User: The target is a bacterial DUF4258 domain-containing protein.

Target sequence: MKIQYSKHALAKIEERKIDKTLIERVLINAELTFYDIVNRTFVGISKVKIQEFETNLVVVYTKSEENFKIVTVYPCKNIEKEIKAKEKNRWIRI

Starting nanobody, numbered sequentially: QVQLQESGGGLVQAGDSLRLSCTTSGSIFSFFLMGWFRQAPGEEREFGASILRSGSTYYADSVKGRFTISRDNAKNTVYLQMNSLKAEDTAVYYCAALEQDPDTGEIRRFYWGQGTQVTVSS

Predicted structure:
């Protein structure tokens, strides 16, 4: 498995002090996975702990074979609200 | 280029059933996902139901328990069985398909059908 990070993703990782091993775990075994028909990206979501706080990590990526490119990442505490908003017409559960 | 052709729309009364069909010009196995979206007048197109290549199905809360998505791989066709129809189900129903290279996993393209009108009178 080969993982590349966009410039934007690297900035978000540094800003939020996200451990890249958490991102890798989401890519391997996300609790939920969607396809974003607007951005043409995959969206992986799992519960994680960041700096002692439990949250949900959203990993936005593209994939070809075993090659992944991380487009962005963000923590999301109210993941149910986010999913409900996005599932209406953008995120397709896969 | 893939084409999706919907059929089976029409005018029905509340409580009736209706079955929509969507036939693809290419092999159904080229699609990781096929599904149905709908658009009521003045609203955004919204998700209704999907079926994955694996056979897994997903439904919007508003149709769960009343609608069933299924497929016939030999006919390259996906169906939406709509039971217990309500006035709020009135919409144009669009077939949708997500094309994925089965060898590489790369997403190639997302396709929309032309839509079929479903009108439910009370």
């Amino acid at each position: 498995m080969k993982i590349q990070y966009s410039k934007h993703a690297l900035a978000k990782i540094e800003e939020r002090k996200i451990d890249k091993t958490l991102i890798e775990r989401v890519l391997i075994n996300a609790e939920l996975t969607f396809y974003d028909i607007v951005n043409r990206t995959f969206v992986g979501i799992s519960k994680v702990k960041i700096q002692e706080f439990e949250t949900n990590l959203v990993v936005v990526y593209t994939k070809s074979e075993e090659n992944f490119k991380i487009v962005t990442v963000y923590p999301c505490k109210n993941i149910e609200k986010e999913i409900k908003a996005k599932e209406k017409n953008r995120w397709i559960r896969i | 280029q893939v084409q999706l052709q919907e059929s089976g729309g029409g005018l029905v009364q509340a409580g009736d059933s209706l079955r929509l069909s969507c036939t693809t010009s290419g092999s159904i196995f080229s699609f990781f996902l096929m599904g149905w979206f709908r658009q009521a007048p003045g609203e955004e197109r919204e998700f209704g139901a999907s079926i994955l290549r694996s056979g897994s199905t997903y439904y919007a809360d508003s149709v769960k328990g009343r609608f069933t998505i299924s497929r016939d791989n030999a006919k390259n066709t996906v169906y939406l069985q709509m039971n217990s129809l309500k006035a709020e189900d009135t919409a144009v129903y669009y077939c949708a398909a997500l094309e994925q290279d089965p060898d590489t996993g790369e997403i190639r393209r997302f396709y929309w059908g032309q839509g079929t009108q479903v009108t439910v009178s009370s």

Model: All structures and outcomes here are computed predictions, not laboratory measurements.

User: What does Ile28Thr do in the nanobody's CDR1?

Model: Predicted binding stays about the same. Neither side chain makes steady contact with the target, so the starting sequence remains the best design so far.

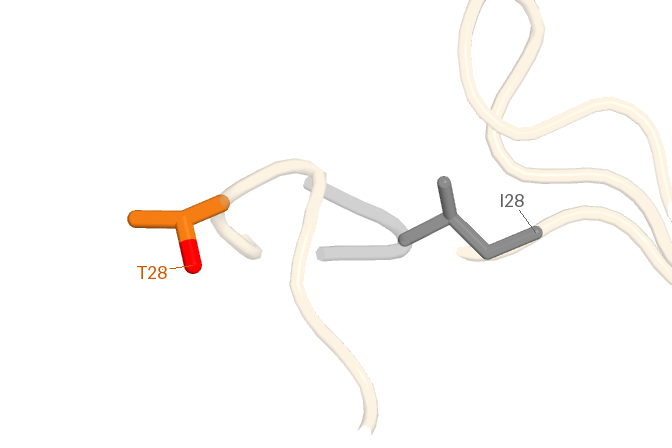
Ile28Thr, with the old binder overlaid on the new pose, the old side chain gray and the new one orange; target residues, blue in these close-ups, are too distant to appear. The close-ups each come from a single predicted structure, whose polar contacts are dashed; only those that persist from model to model count as bonds in the text.

User: And Ile107Leu, in CDR3?

Model: This is expected to be an equally good binder, and Ile107 stays. Leucine, an isomer of isoleucine, rests against the same two aromatic residues on the target's strands, Tyr35 and Phe42.

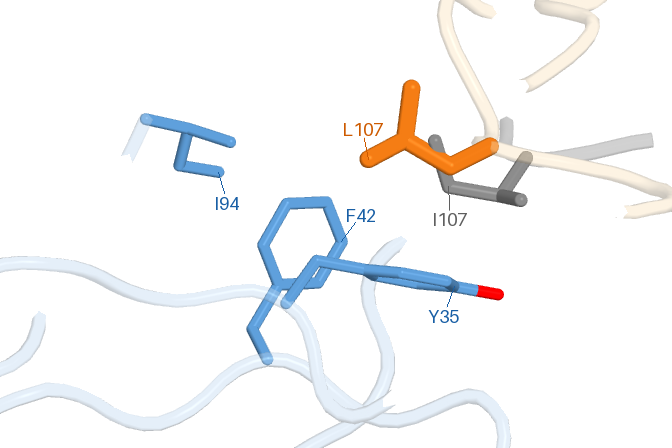
Ile107Leu with target Tyr35, Phe42 and Ile94.

User: What about Leu52Trp in CDR2?

Model: The design is expected to be a much weaker binder, so Leu52 stays. Leucine lies against target Ile94, whereas with tryptophan the binder cannot be placed reliably. The double ring may be too large, but there are no dependable contacts to confirm that.

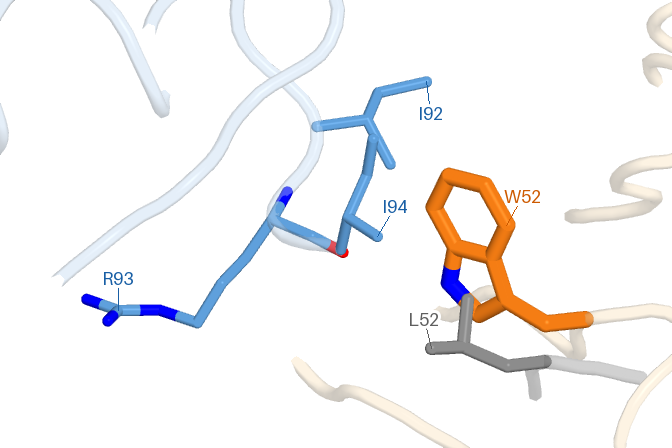
Leu52Trp with target Ile92, Arg93 and Ile94.

User: Does Arg108Lys in CDR3 matter?

Model: It makes little difference to predicted binding and is not kept. The positive charge is preserved, and neither residue consistently reaches the target.

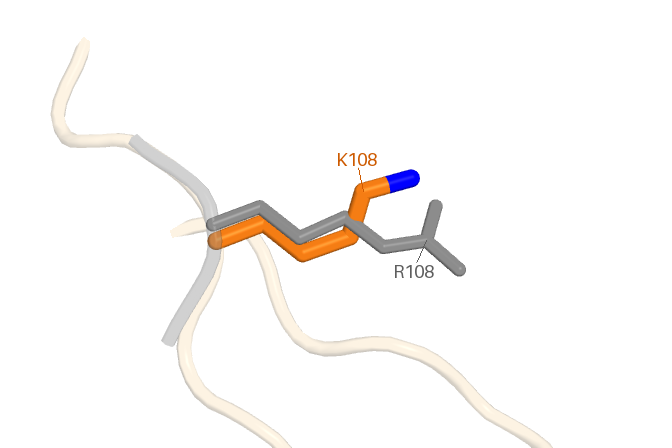
Arg108Lys, with no target residue near enough to draw.

User: How does Leu33Met fare in CDR1?

Model: A weaker binder is expected, so Leu33 stays. Leucine sits against target Ile92, but methionine meets Ile94 instead. Binder Phe32 loses Ile94, Thr104 loses its backbone hydrogen bond to target Glu65, and Trp112 leaves target Ile37. New contacts with target Ser64, Glu87 and Lys88 apparently fail to compensate. The flexible methionine may hold Ile92 less well, letting the interface shift.

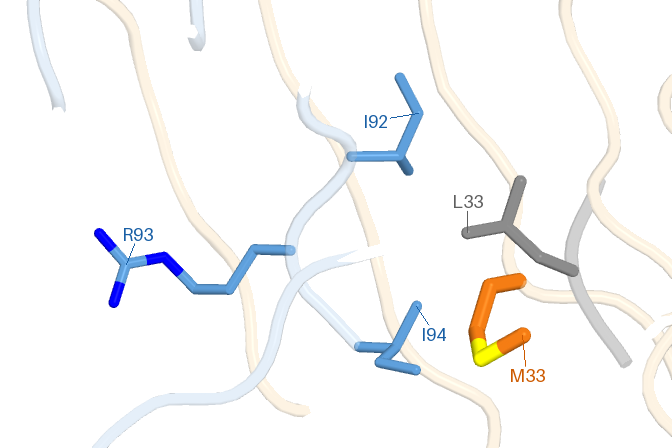
Leu33Met with target Ile92, Arg93 and Ile94.

User: What happens with Glu106Met in CDR3?

Model: Expected binding is essentially unchanged, and Glu106 stays. Both side chains only graze target Lys63 and Ser64, so the negative charge seems to contribute little.

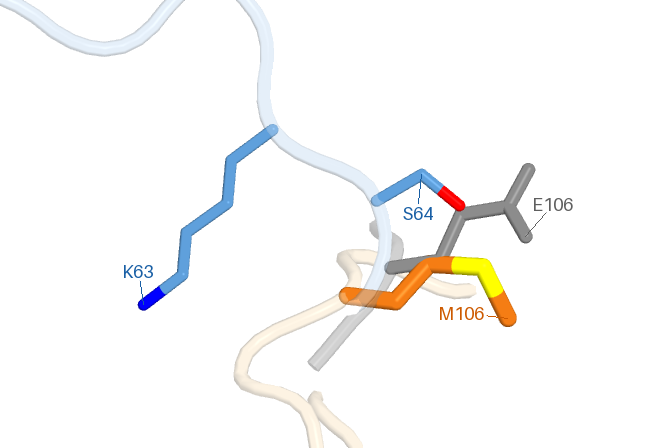
Glu106Met with target Lys63 and Ser64.

User: And Leu33Phe?

Model: This is expected to be a stronger binder, and it becomes the best design so far. Phenylalanine keeps the contact with target Ile92, and Leu98 in the binder's CDR3 now meets that residue too. The broad, rigid ring probably helps close a hydrophobic cluster around Ile92.

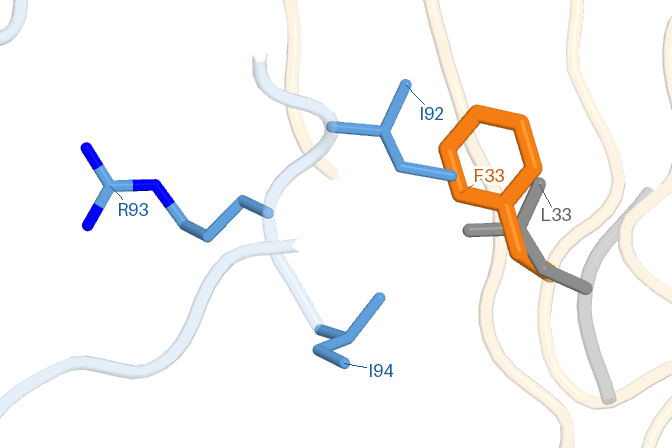
Leu33Phe with target Ile92, Arg93 and Ile94.

User: With Phe33 in place, what does Ile107Tyr do?

Model: It is expected to give a weaker binder and is set aside. Isoleucine touches both Tyr35 and Phe42 of the target, while tyrosine keeps only Phe42. Binder Thr104 also stops nestling against target Glu65. The longer ring may fit poorly where isoleucine and leucine both sit comfortably.

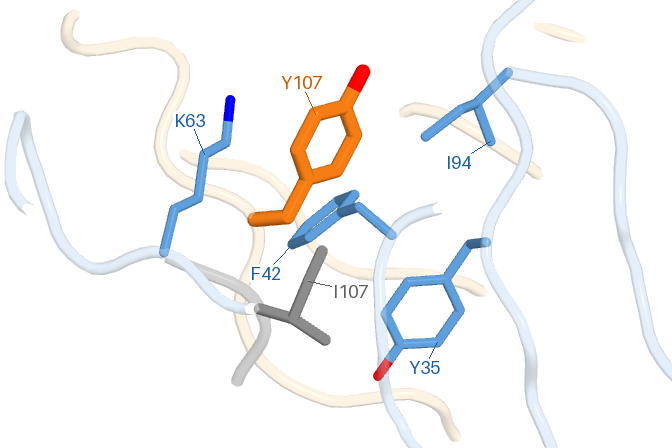
Ile107Tyr with target Tyr35, Phe42, Lys63 and Ile94.

User: What about Phe33Pro?

Model: A far weaker binder is expected, so Phe33 stays. Proline has no lasting contact with the target, and binder Leu98 loses target Ile92 as well. Binder Phe32 also comes off target Ile94. New contacts, including a salt bridge from binder Asp61 to target Lys84, do not rescue the design. Proline probably leaves the cluster unfilled and may distort the backbone.

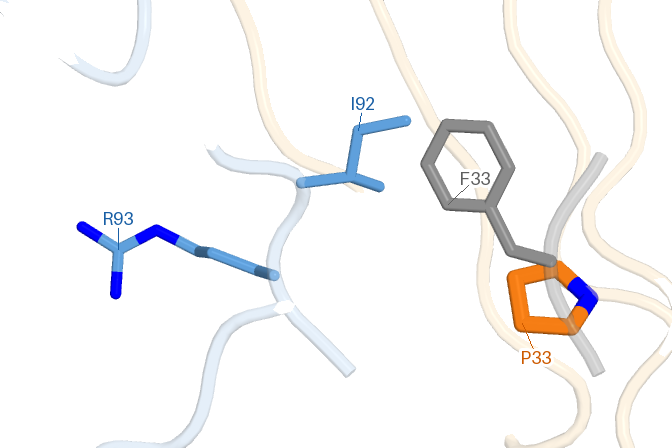
Phe33Pro with target Ile92 and Arg93.

User: Asp103Arg reverses a charge in CDR3. What follows?

Model: Predicted binding hardly moves, and the mutation is not kept. Aspartate has no steady partner, and arginine only brushes target Glu65, with no salt bridge despite their opposite charges.

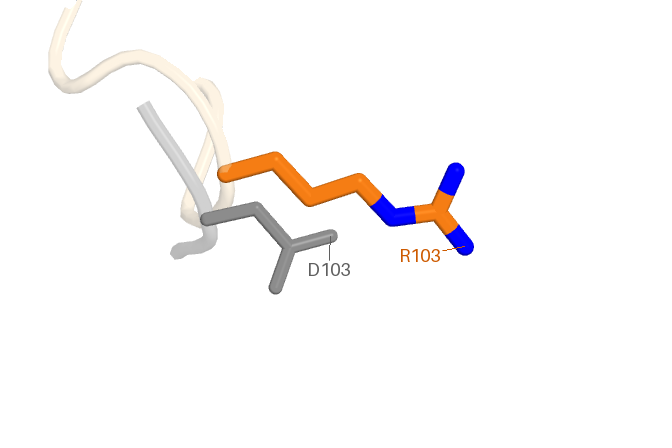
Asp103Arg, with no target residue near enough to draw.

User: How about Tyr58Pro in CDR2?

Model: This design is expected to be a much weaker binder and is dropped. Tyrosine lies against target Arg93, a contact proline does not replace. Binder Leu52, Leu98 and Thr104 also lose their packing with target Ile94, Ile92 and Glu65, respectively. Such scattered losses suggest that proline, with its constrained backbone and no amide hydrogen, disturbs the binder's local structure.

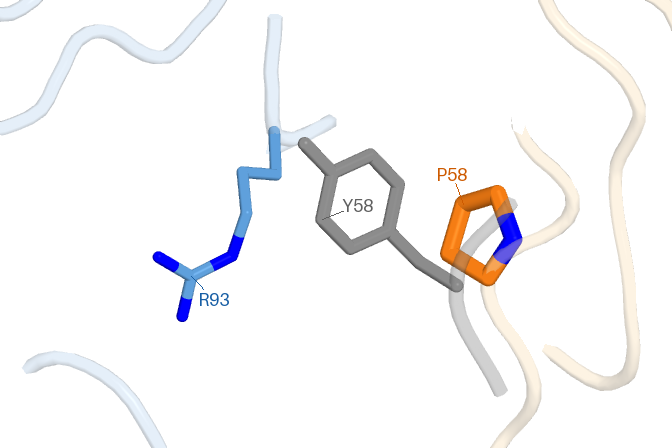
Tyr58Pro with target Arg93.

User: And Tyr58Asn?

Model: It is expected to be a comparable binder, so Tyr58 stays. Asparagine gives up the packing on target Arg93 but hydrogen bonds to Glu87 in a target helix. The trade appears even, so an aromatic ring does not seem essential here.

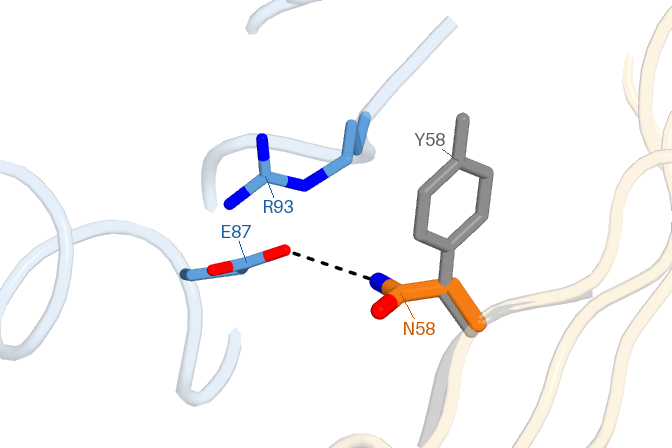
Tyr58Asn with target Glu87 and Arg93.

User: What does Pro102Leu do in CDR3?

Model: No real change in binding is predicted, and Pro102 stays. Neither residue settles against the target, so the added hydrophobic surface has no partner.

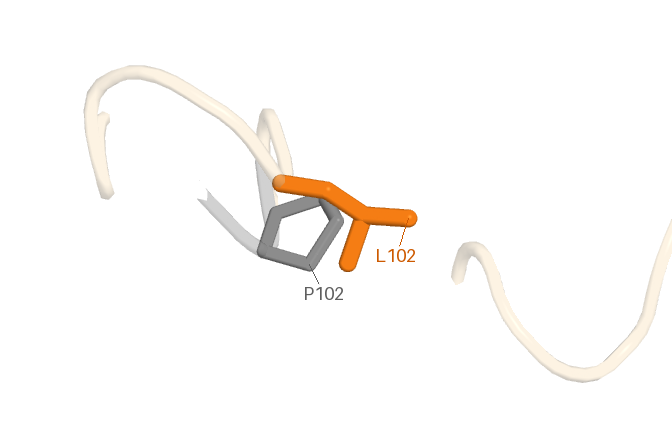
Pro102Leu, with no target residue near enough to draw.

User: What about Phe32Leu in CDR1?

Model: A stronger binder is expected, making this design, with Leu32 and Phe33, the best so far. Leucine rests on target Ile94 just as phenylalanine does. In the binder's framework, Arg45 gains a backbone hydrogen bond to target Asn89, while Trp112 loses target Ile37. The smaller side chain may let the binder seat differently, though the contacts alone do not clearly explain the gain.

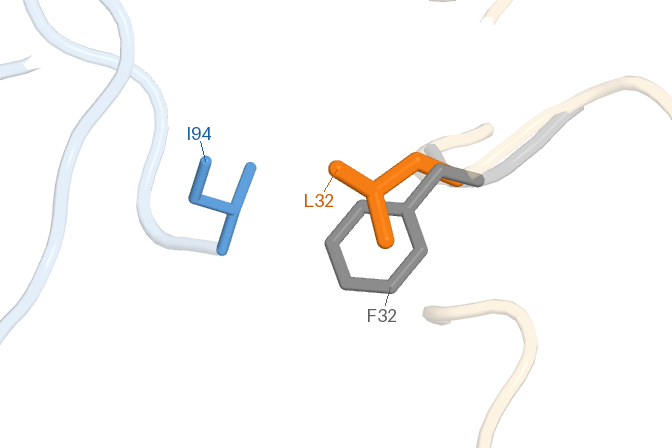
Phe32Leu with target Ile94.

User: On that design, how does Tyr58Lys fare?

Model: It is expected to be a weaker binder, so Tyr58 stays. Lysine still lies along target Arg93 and adds a salt bridge to target Glu87, but it also brings a positive charge close to that arginine. Binder Arg45 loses its bond to target Asn89, while Trp112 regains target Ile37. Repulsion plausibly outweighs the salt bridge, a cost that neutral tyrosine and asparagine avoid.

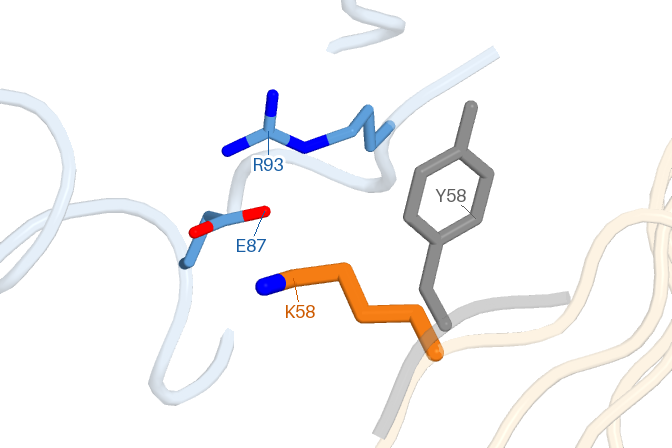
Tyr58Lys with target Glu87 and Arg93.

User: And Phe110Val in CDR3?

Model: The mutation is expected to make a weaker binder and is not carried forward. Phenylalanine spans target Ile37 and Ile92, whereas valine only skims Ile37 and Arg40. Binder Phe37 picks up target Ile92, but the bond from binder Arg45 to target Asn89 disappears. Valine is probably too short to bridge the two isoleucines.

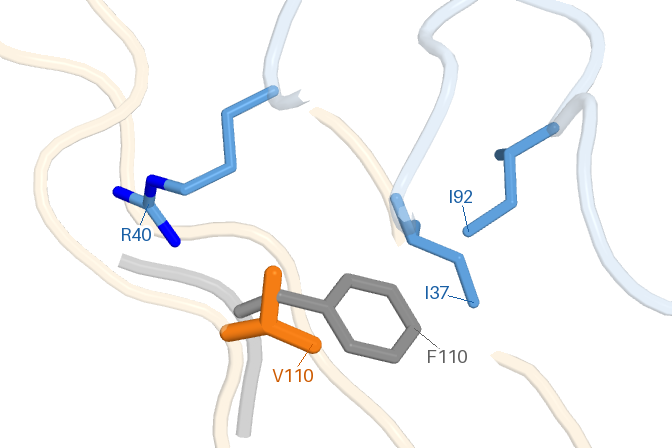
Phe110Val with target Ile37, Arg40 and Ile92.

User: What happens with Thr104Lys in CDR3?

Model: The design is expected to be about as strong a binder, and Thr104 stays. Both residues rest against target Glu65 and hydrogen bond to it backbone to backbone, which may explain why the side chain matters little. Binder Glu106 gains a hydrogen bond to target Ser64 and Trp112 touches target Ile37, without evident benefit.

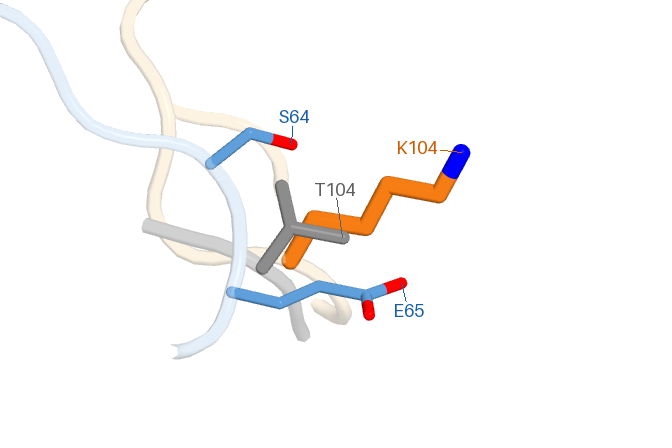
Thr104Lys with target Ser64 and Glu65.

User: What about Ile107Trp?

Model: Here a weaker binder is expected, so Ile107 stays. Tryptophan keeps target Phe42 and reaches Lys63 and Ile94 but, like tyrosine, loses Tyr35. Binder Thr104 lets go of target Glu65, binder Glu106 comes near that like-charged residue, and the bond to target Asn89 is lost. Although binder Phe37 gains target Ile37 and Ile92, the bulky ring seems to push CDR3 out of place.

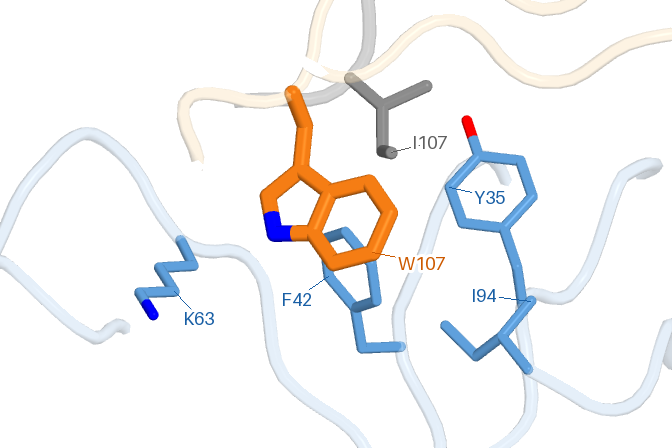
Ile107Trp with target Tyr35, Phe42, Lys63 and Ile94.

User: And Phe33Gln?

Model: This is expected to be a far weaker binder, so Phe33 stays. Glutamine trades the packing on target Ile92 for a hydrogen bond to the backbone of target Arg93. Binder Leu32 and Leu52 both lose target Ile94, and the bond to target Asn89 goes too. As with proline, contacts appear with target Lys63 and Lys84, suggesting a shifted pose. A polar amide seems a poor substitute in this hydrophobic cluster.

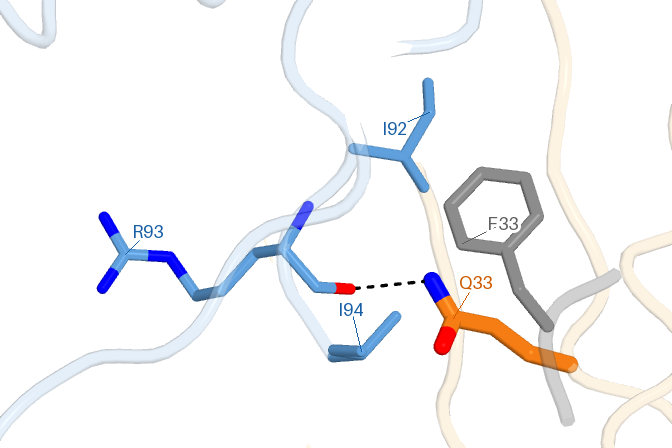
Phe33Gln with target Ile92, Arg93 and Ile94.

User: Which design is best overall, and what does this target want from a binder?

Model: The best carries Leu33Phe and Phe32Leu. It is expected to be a much stronger binder than the start, and its interface is predicted with confidence.

Final sequence: QVQLQESGGGLVQAGDSLRLSCTTSGSIFSFLFMGWFRQAPGEEREFGASILRSGSTYYADSVKGRFTISRDNAKNTVYLQMNSLKAEDTAVYYCAALEQDPDTGEIRRFYWGQGTQVTVSS

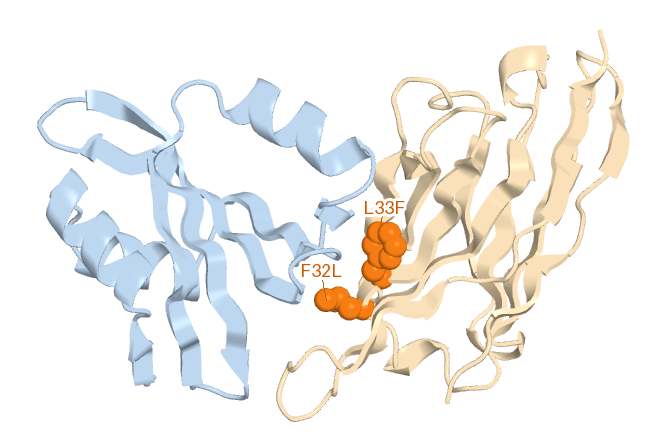
The whole final complex, with the target pale blue, the binder pale orange and the side chains that differ from the start as orange spheres.

The predictions favor well-fitted hydrophobic side chains around target Ile92 and Ile94. Binder position 33 does best with phenylalanine, joined on Ile92 by Leu98 and by Phe110, whose ring also reaches target Ile37. Against Ile94, leucine is preferred to phenylalanine at binder position 32 and to tryptophan at 52. Position 107 suits isoleucine or leucine, which touch both Tyr35 and Phe42 of the target, while position 58 suits neutral tyrosine or asparagine near target Glu87 and Arg93.

Backbone hydrogen bonds from binder Arg45, Phe47 and Thr104 to target Asn89, Lys88 and Glu65, respectively, complete the modelled interface, along with framework contacts from Glu44 and Glu46. The mutations tried at binder positions 28, 102, 103, 104, 106 and 108 make little difference.

The predictions argue against proline at 33 or 58, methionine or glutamine at 33, large rings at 52 or 107, a short side chain at 110, and a positive charge at 58 beside target Arg93.